Target, a hemerythrin domain-containing protein from the Telluria group (possibly a single domain): MSNLSSISQYLEHDHQYCDDLYMQAEEHVAETRLAEGAAALQRFMLAFELHLTREEHLLFPELEKHLGSQGGPTAVMRMEHEQMRAILRQMLGAIEHADIDSFFDFADHLRMLMRQHNLKEENVLYPMADRILGASSTAMLEQLSDTSLPVQNPAQGVAA

Starting design, a 92-residue minibinder: MAEPTRAERLRERIADRRQELEDYRNPERSPSPEFRRLMRAMKQAARRVFERPGDDPEVVWSLGSAIIEGFGPELERELERMARERRAAARR

The predicted pose of the binder on its target:
Amino acid sequence: MSNLSSISQYLEHDHQYCDDLYMQAEEHVAETRLAEGAAALQRFMLAFELHLTREEHLLFPELEKHLGSQGGPTAVMRMEHEQMRAILRQMLGAIEHADIDSFFDFADHLRMLMRQHNLKEENVLYPMADRILGASSTAMLEQLSDTSLPVQNPAQGVAA
Amino acid sequence: MAEPTRAERLRERIADRRQELEDYRNPERSPSPEFRRLMRAMKQAARRVFERPGDDPEVVWSLGSAIIEGFGPELERELERMARERRAAARR
Repeated sequence: MSNLSSISQYLEHDHQYCDDLYMQAEEHVAETRLAEGAAALQRFMLAFELHLTREEHLLFPELEKHLGSQGGPTAVMRMEHEQMRAILRQMLGAIEHADIDSFFDFADHLRMLMRQHNLKEENVLYPMADRILGASSTAMLEQLSDTSLPVQNPAQGVAA
Repeated sequence: MAEPTRAERLRERIADRRQELEDYRNPERSPSPEFRRLMRAMKQAARRVFERPGDDPEVVWSLGSAIIEGFGPELERELERMARERRAAARR
């Protein structure tokens, strides 16, 4: 609990929490428990959207201010976030149409994208953020941990 | 010899996925020597850049970007190779 005292520690922990929620969805779908699978995927999607919103609205803008140039890894990360959002909506739609084969095809794509994305964040981007922000890291961590940040329901608009 | 059912294959996939997460969280325990090497190299490169005192934030950003761009494709290729190897082993 108190060991979540840096940007790296906090967001890596959040990745682990999201990974655990995601695995529950795959487990339910693998057992053909599709209602439970959809509910579990939606719980993951909400937790993940909060994670992405923290990065896109708090962390990335602050890093971009300190660097004086645009582009670089945050632009790539934002693009990968949009790809993952799109894949997740396809996965939820696949569950809703009882299309288990498509669900796992989309899940294979998400797995590869999310793994390499998270490895780059945890081993490079997050330590870079801790370093660049220096004394501002404490204020950023307080903002990232604020549970009142509004998040739109990422499952909204998925066709039945 | 009975073929595994679809449900049994999917359960094996879930077990493999959990192993991948363990390898990801503990890269030194991965059975892939290439994955272990890439993770060590990326961490060492980042450490050399981010633990240096006095570097300008623009320099830190540029070097961090270079690390991400250099290692990203290698990580993707190795993760794909590991998945192919797992599928090939399952067919044997």

The site was mostly helical. The binder's first helix lay along target M23, A30 and F104, among charged residues such as E26, E27, D108 and R111. Its second and third helices covered target L119, V124, M128 and the area around P73. All structures and outcomes here were computed, and none was measured. A script chose the mutations, which are always in the binder, and each variant was compared with the best design up to that point, the working design.

Relative to the starting design, K43A, P57G, E58V and W61R together greatly weakened the predicted association. No reliable binding mode emerged. Binder W61 had rested among target L63, L67, P73, M128 and I132, so putting a charge into that greasy patch was a plausible cause. The other three positions had also touched the target, though, and could share the blame.

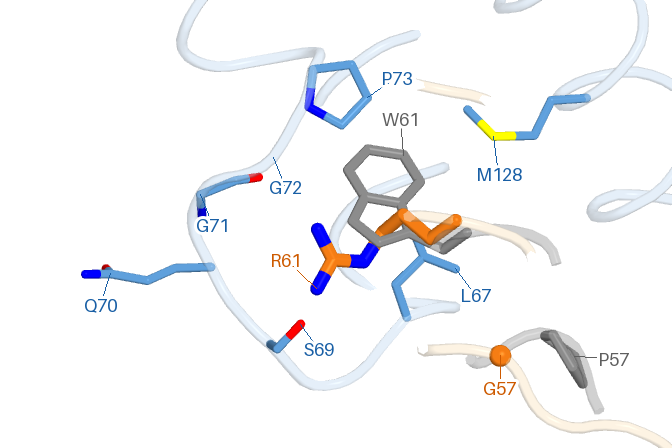
W61R and P57G overlaid on the earlier pose near target L67, P73 and M128, with old side chains gray, new ones orange and target residues blue. Dashes in these pictures mark polar contacts in a single prediction; only those that persist from model to model count as bonds in the text.

R17W with I68D was predicted to make a far poorer binder, again without a dependable pose. Binder R17 had formed salt bridges with target E26 and D108, which tryptophan cannot do. Binder I68 had lain against target P73, K120 and V124, where a carboxylate would probably be costly to shield from water. Neither change was tested alone.

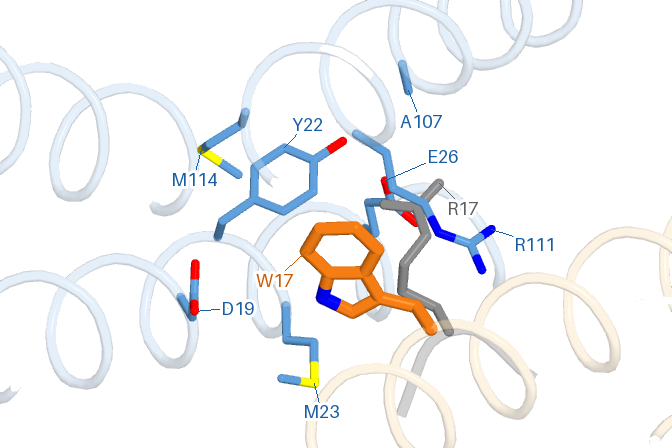
R17W near target M23, E26 and R111.

Introducing R13Y increased the predicted affinity. The arginine had touched target F104 and paired with D108, but it also sat near the positive target R111. Tyrosine kept the F104 contact and hydrogen bonded to D108, so the gain may have come from serving both neighbors without the repulsion. This became the working design.

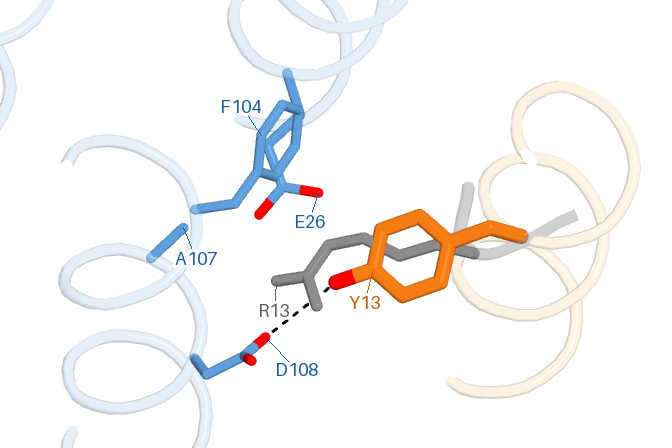
R13Y beside target F104 and D108.

With Y13R, M39I, S62A and E74A, predicted binding stayed about where it was. Binder I39 touched target L119 as the methionine had, and binder positions 62 and 74 made no steady contact before or after. The restored arginine still met target F104 but did not bond to D108. Either the other mutations compensated, or the advantage of tyrosine depended on context. The working design kept Y13.

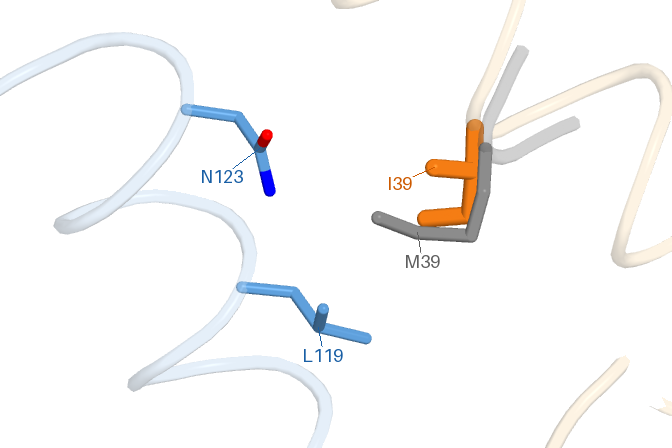
M39I near target L119 and N123.

S65Y did little to alter the modelled association and was not kept. Serine had touched target P73, while tyrosine also reached G71 and G72 and hydrogen bonded to the G71 backbone. Elsewhere, binder R17 lost its salt bridges, among other shifts. There was evidently room for a ring beside this target loop, but the added contacts brought no net benefit.

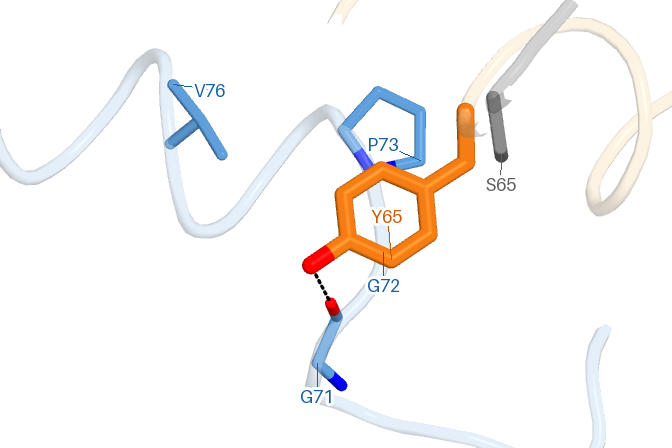
S65Y beside target G71, G72 and P73.

Against the working design, R11E plus I67F was expected to leave a much poorer binder. The model could not place it with confidence. Binder R11 had only grazed target E31, but glutamate there could bring two acids together. Binder I67 had sat against target V124, where phenylalanine may have been too bulky. The two explanations could not be separated.

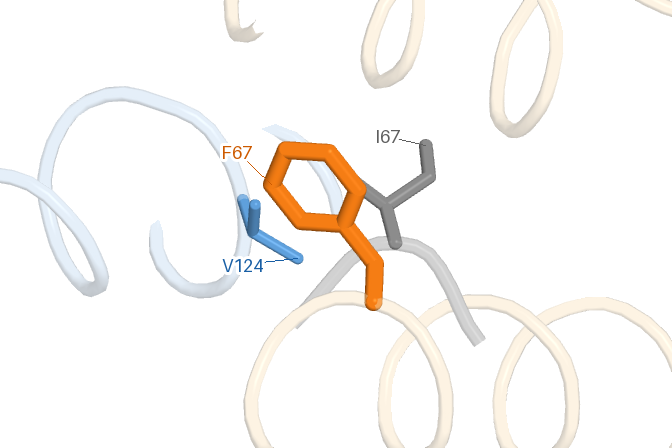
I67F next to target V124.

Introducing R17D left the predicted affinity essentially unchanged, and the arginine was retained. It had bridged to target E26 and D108 while lying close to R111. Aspartate reversed the arrangement, pairing with target R115 while lying close to E26. Because this part of the target carries both charges, either residue seemed to collect a mixture of attraction and repulsion.

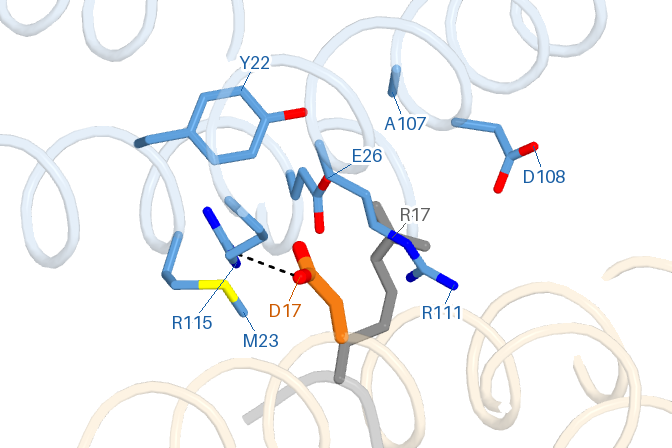
R17D among target E26, D108, R111 and R115.

When R11L, Y24V, F35H and I68E were combined, predicted binding got much worse. No trustworthy complex was found. Binder Y24 had leaned on target R115 and binder F35 on target L119, and their replacements were smaller and more polar, respectively. Binder position 68 again received an acid where isoleucine had met target P73 and V124, making it a recurring suspect.

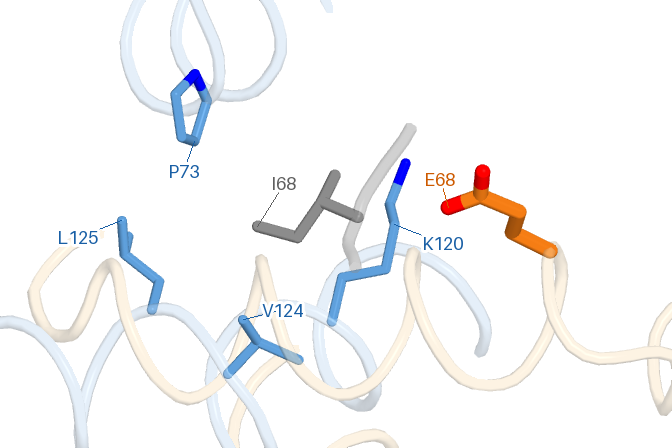
I68E overlaid on the earlier pose, near target P73, K120 and V124.

M42F, W61F, I68W and E76S sharply weakened the computed association. Binder F61 still touched target P73, but met L125 and M128 in place of L63, L67 and I132. Binder W68 left target P73 and V124 for Q116 and L119, binder F42 also lost target V124, and binder S76 hydrogen bonded to target Q116. Hydrophobic character alone apparently was not enough, and the new shapes may have spoiled the fit around target V124.

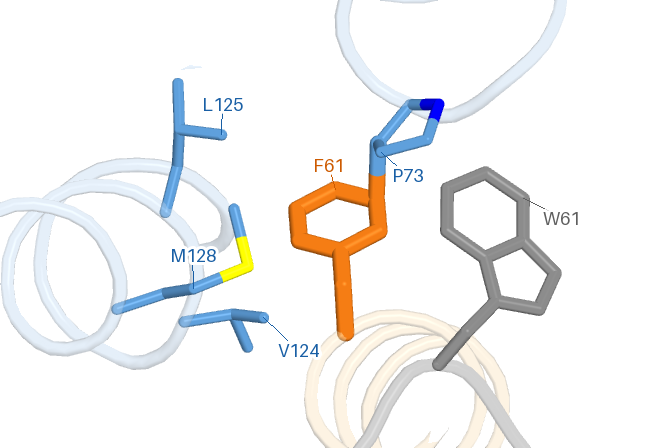
W61F near target P73, L125 and M128, with the old binder overlaid on the new pose.

M39A with F50L was predicted to give much the same binder and was set aside. Alanine at binder position 39 gave up the contact with target L119, which suggested that it was dispensable. Binder L50 preserved the phenylalanine's contacts with target P127, M128 and R131, including a backbone hydrogen bond to R131 that needs no particular side chain.

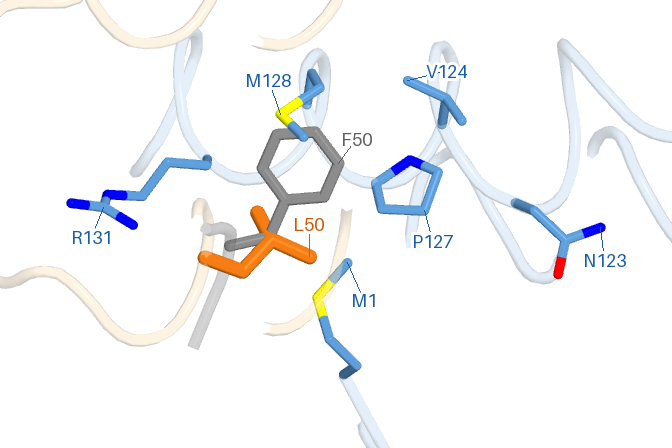
F50L beside target P127, M128 and R131.

Introducing R87N made no appreciable difference to the expected affinity, so it was not carried forward. Both side chains merely brushed target D108, as befits a peripheral position. Binder R17 lost its salt bridges in this model too, another sign that they mattered little.

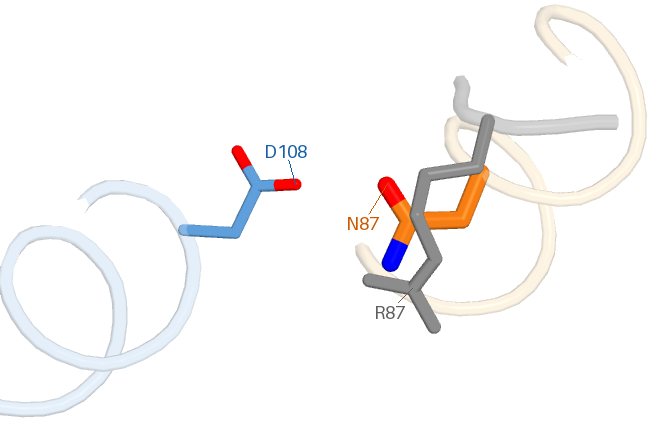
R87N near target D108.

As for S65T with I68K, predicted binding became far worse. No credible pose remained. Threonine was a modest change beside target P73, at a position that had tolerated tyrosine, so the lysine was the likelier culprit. It put a positive charge where isoleucine had touched target V124 and the similarly positive K120.

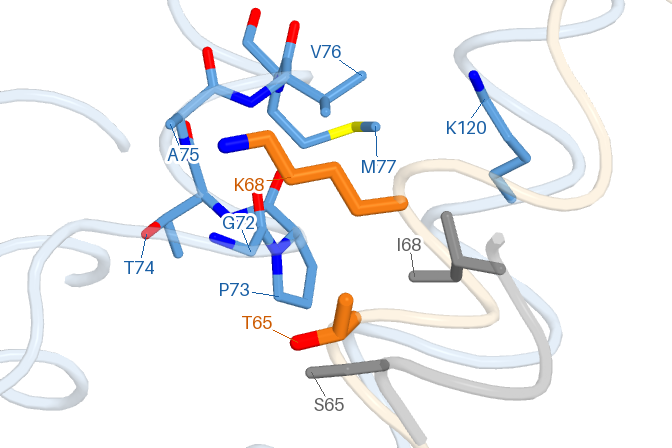
I68K and S65T overlaid on the earlier pose, near target P73, V76 and K120.

R18F, R25D, R52N and R87Y greatly weakened the predicted association. The binder shifted on the target. Binder F18 touched target M23 instead of forming a salt bridge with E27, and binder D25 lost the arginine's contacts with target Q16 and D20. Binder N52 kept a backbone bond to target R131, while binder Y87 made no lasting contact. Removing positive partners from the target's acidic stretch probably hurt, as may the loss of the salt bridge between binder E20 and target R111.

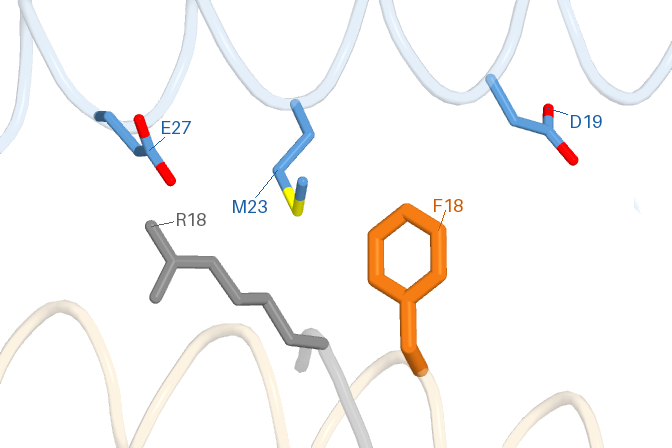
R18F near target D19, M23 and E27.

The set of R17F, R25M, D55T and L75Y was predicted to produce a far poorer binder. The pose moved, and binder positions 17, 25 and 55 all lost steady contact, including the salt bridge from position 25 to target D20. Binder Y75 still touched target L119 but no longer Q116. The salt bridge from binder E20 to target R111 disappeared again. With so much rearranged, no single mutation could be blamed.

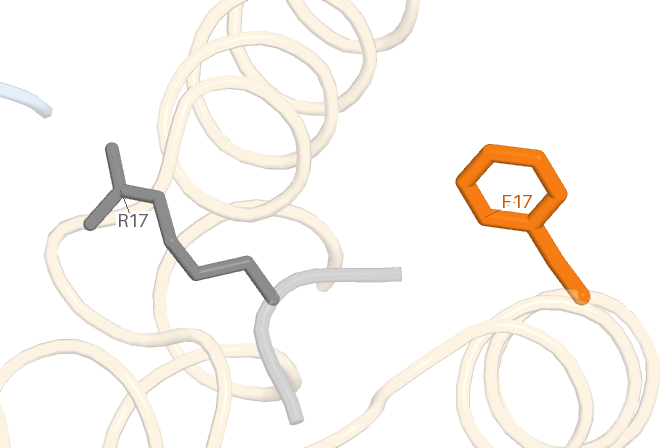
R17F, with the old binder overlaid on the new pose and no target residue close enough to draw.

Introducing S65H and L75Y raised the predicted affinity. The pose shifted here as well. Binder position 65 moved from target P73 to K120, and binder position 75 from target Q116 and L119 to R115, whose flat charged group can suit an aromatic ring. Binder Y24 gained a hydrogen bond to target E122, while binder R17 lost its salt bridges. Since L75Y had also appeared in the preceding variant, it was no guarantee by itself. Both mutations entered the working design.

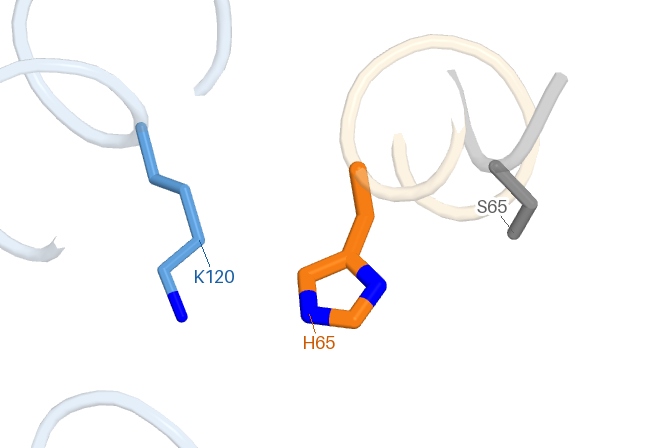
S65H beside target K120, with the old binder overlaid on the new pose.

With E20Y and L21V, modelled binding got much worse. Binder E20 had formed a salt bridge with target R111, whereas tyrosine lay against R111 and R115 without offsetting their charge. Binder position 21 exchanged target D19 for M23, and binder I14 lost contact with target E26 and E27. Losing the acid seemed the simplest explanation, although the valine may have contributed.

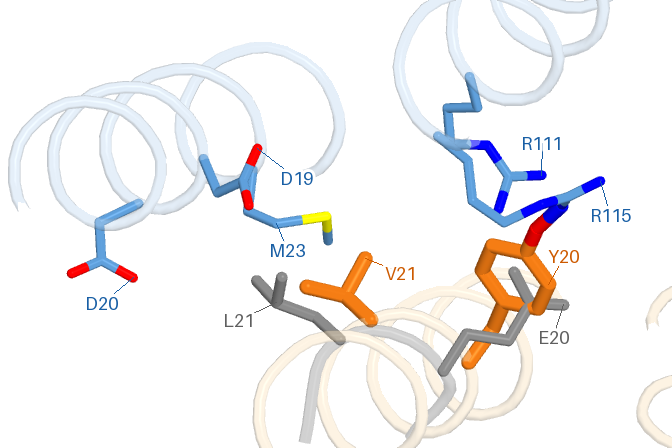
E20Y and L21V near target D19, M23, R111 and R115.

Relative to the working design, R18K, Y24F, F50Y and H65S strengthened the predicted association. Binder K18 maintained the salt bridge with target E27, and binder F24 stayed against target R115 and L119 while giving up the hydrogen bond to E122. Binder Y50 kept target P127 and the backbone bond to R131, trading V124 and M128 for N123. Binder S65 still touched target K120, so histidine was not needed for that contact. Binder I14 gained target M23 and F104, but the contacts did not clearly explain the improvement. All four mutations were kept.

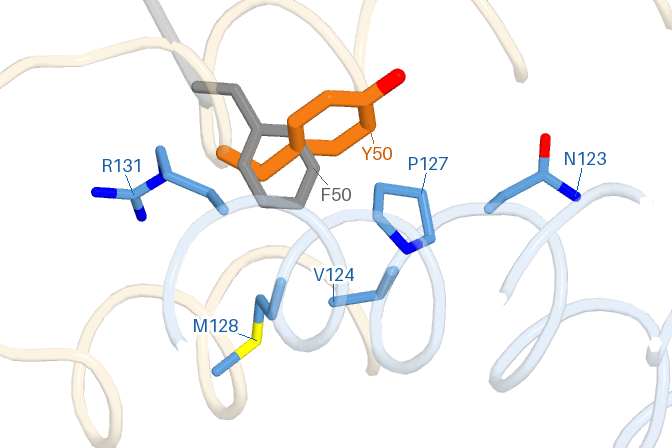
F50Y near target N123, P127 and R131.

That variant was the best overall and was predicted to bind far better than the start, with a confidently modelled interface. Its net changes were R13Y, R18K, Y24F, F50Y and L75Y.

Final design: MAEPTRAERLREYIADRKQELEDFRNPERSPSPEFRRLMRAMKQAARRVYERPGDDPEVVWSLGSAIIEGFGPEYERELERMARERRAAARR

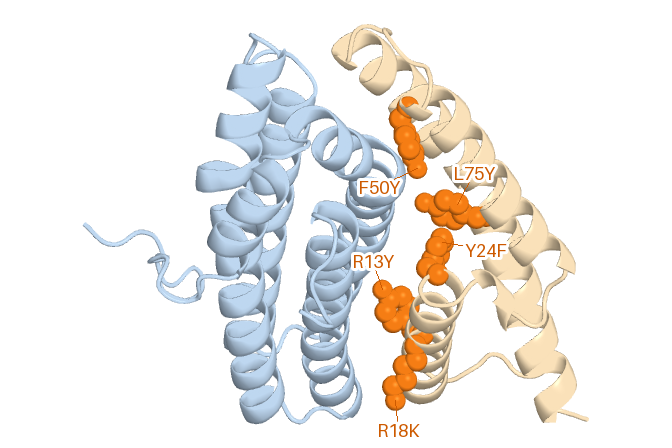
The final complex, with the target pale blue, the binder pale orange and side chains that differ from the start shown as orange spheres.

For this target, the predictions favored a hydrophobic center on the binder's third helix, with W61 against target P73, V124 and M128, and I68 against target L119 and K120. Every variant that replaced either fared far worse, though always alongside other mutations. On the first helix, binder L10, I14 and the aromatic Y13 covered target M23, A30 and F104, and only position 13 was tested among these. The best models also placed rings at binder positions 24 and 75 against target R115 and L119.

Around those contacts, the predictions favored matched charges: an acid at binder position 20 for target R111 and R115, lysine or arginine at 18 for target E27, and arginine at 25 for target D20. Binder positions 39, 50, 65 and 87 accepted substitutions, and 17 accepted either charge, although both variants with a ring there did badly. The changes to avoid, going by these mostly combined mutations, were a charge at binder position 61 or 68, extra bulk at 67 or 68, and removal of the charges at 18, 20 and 25.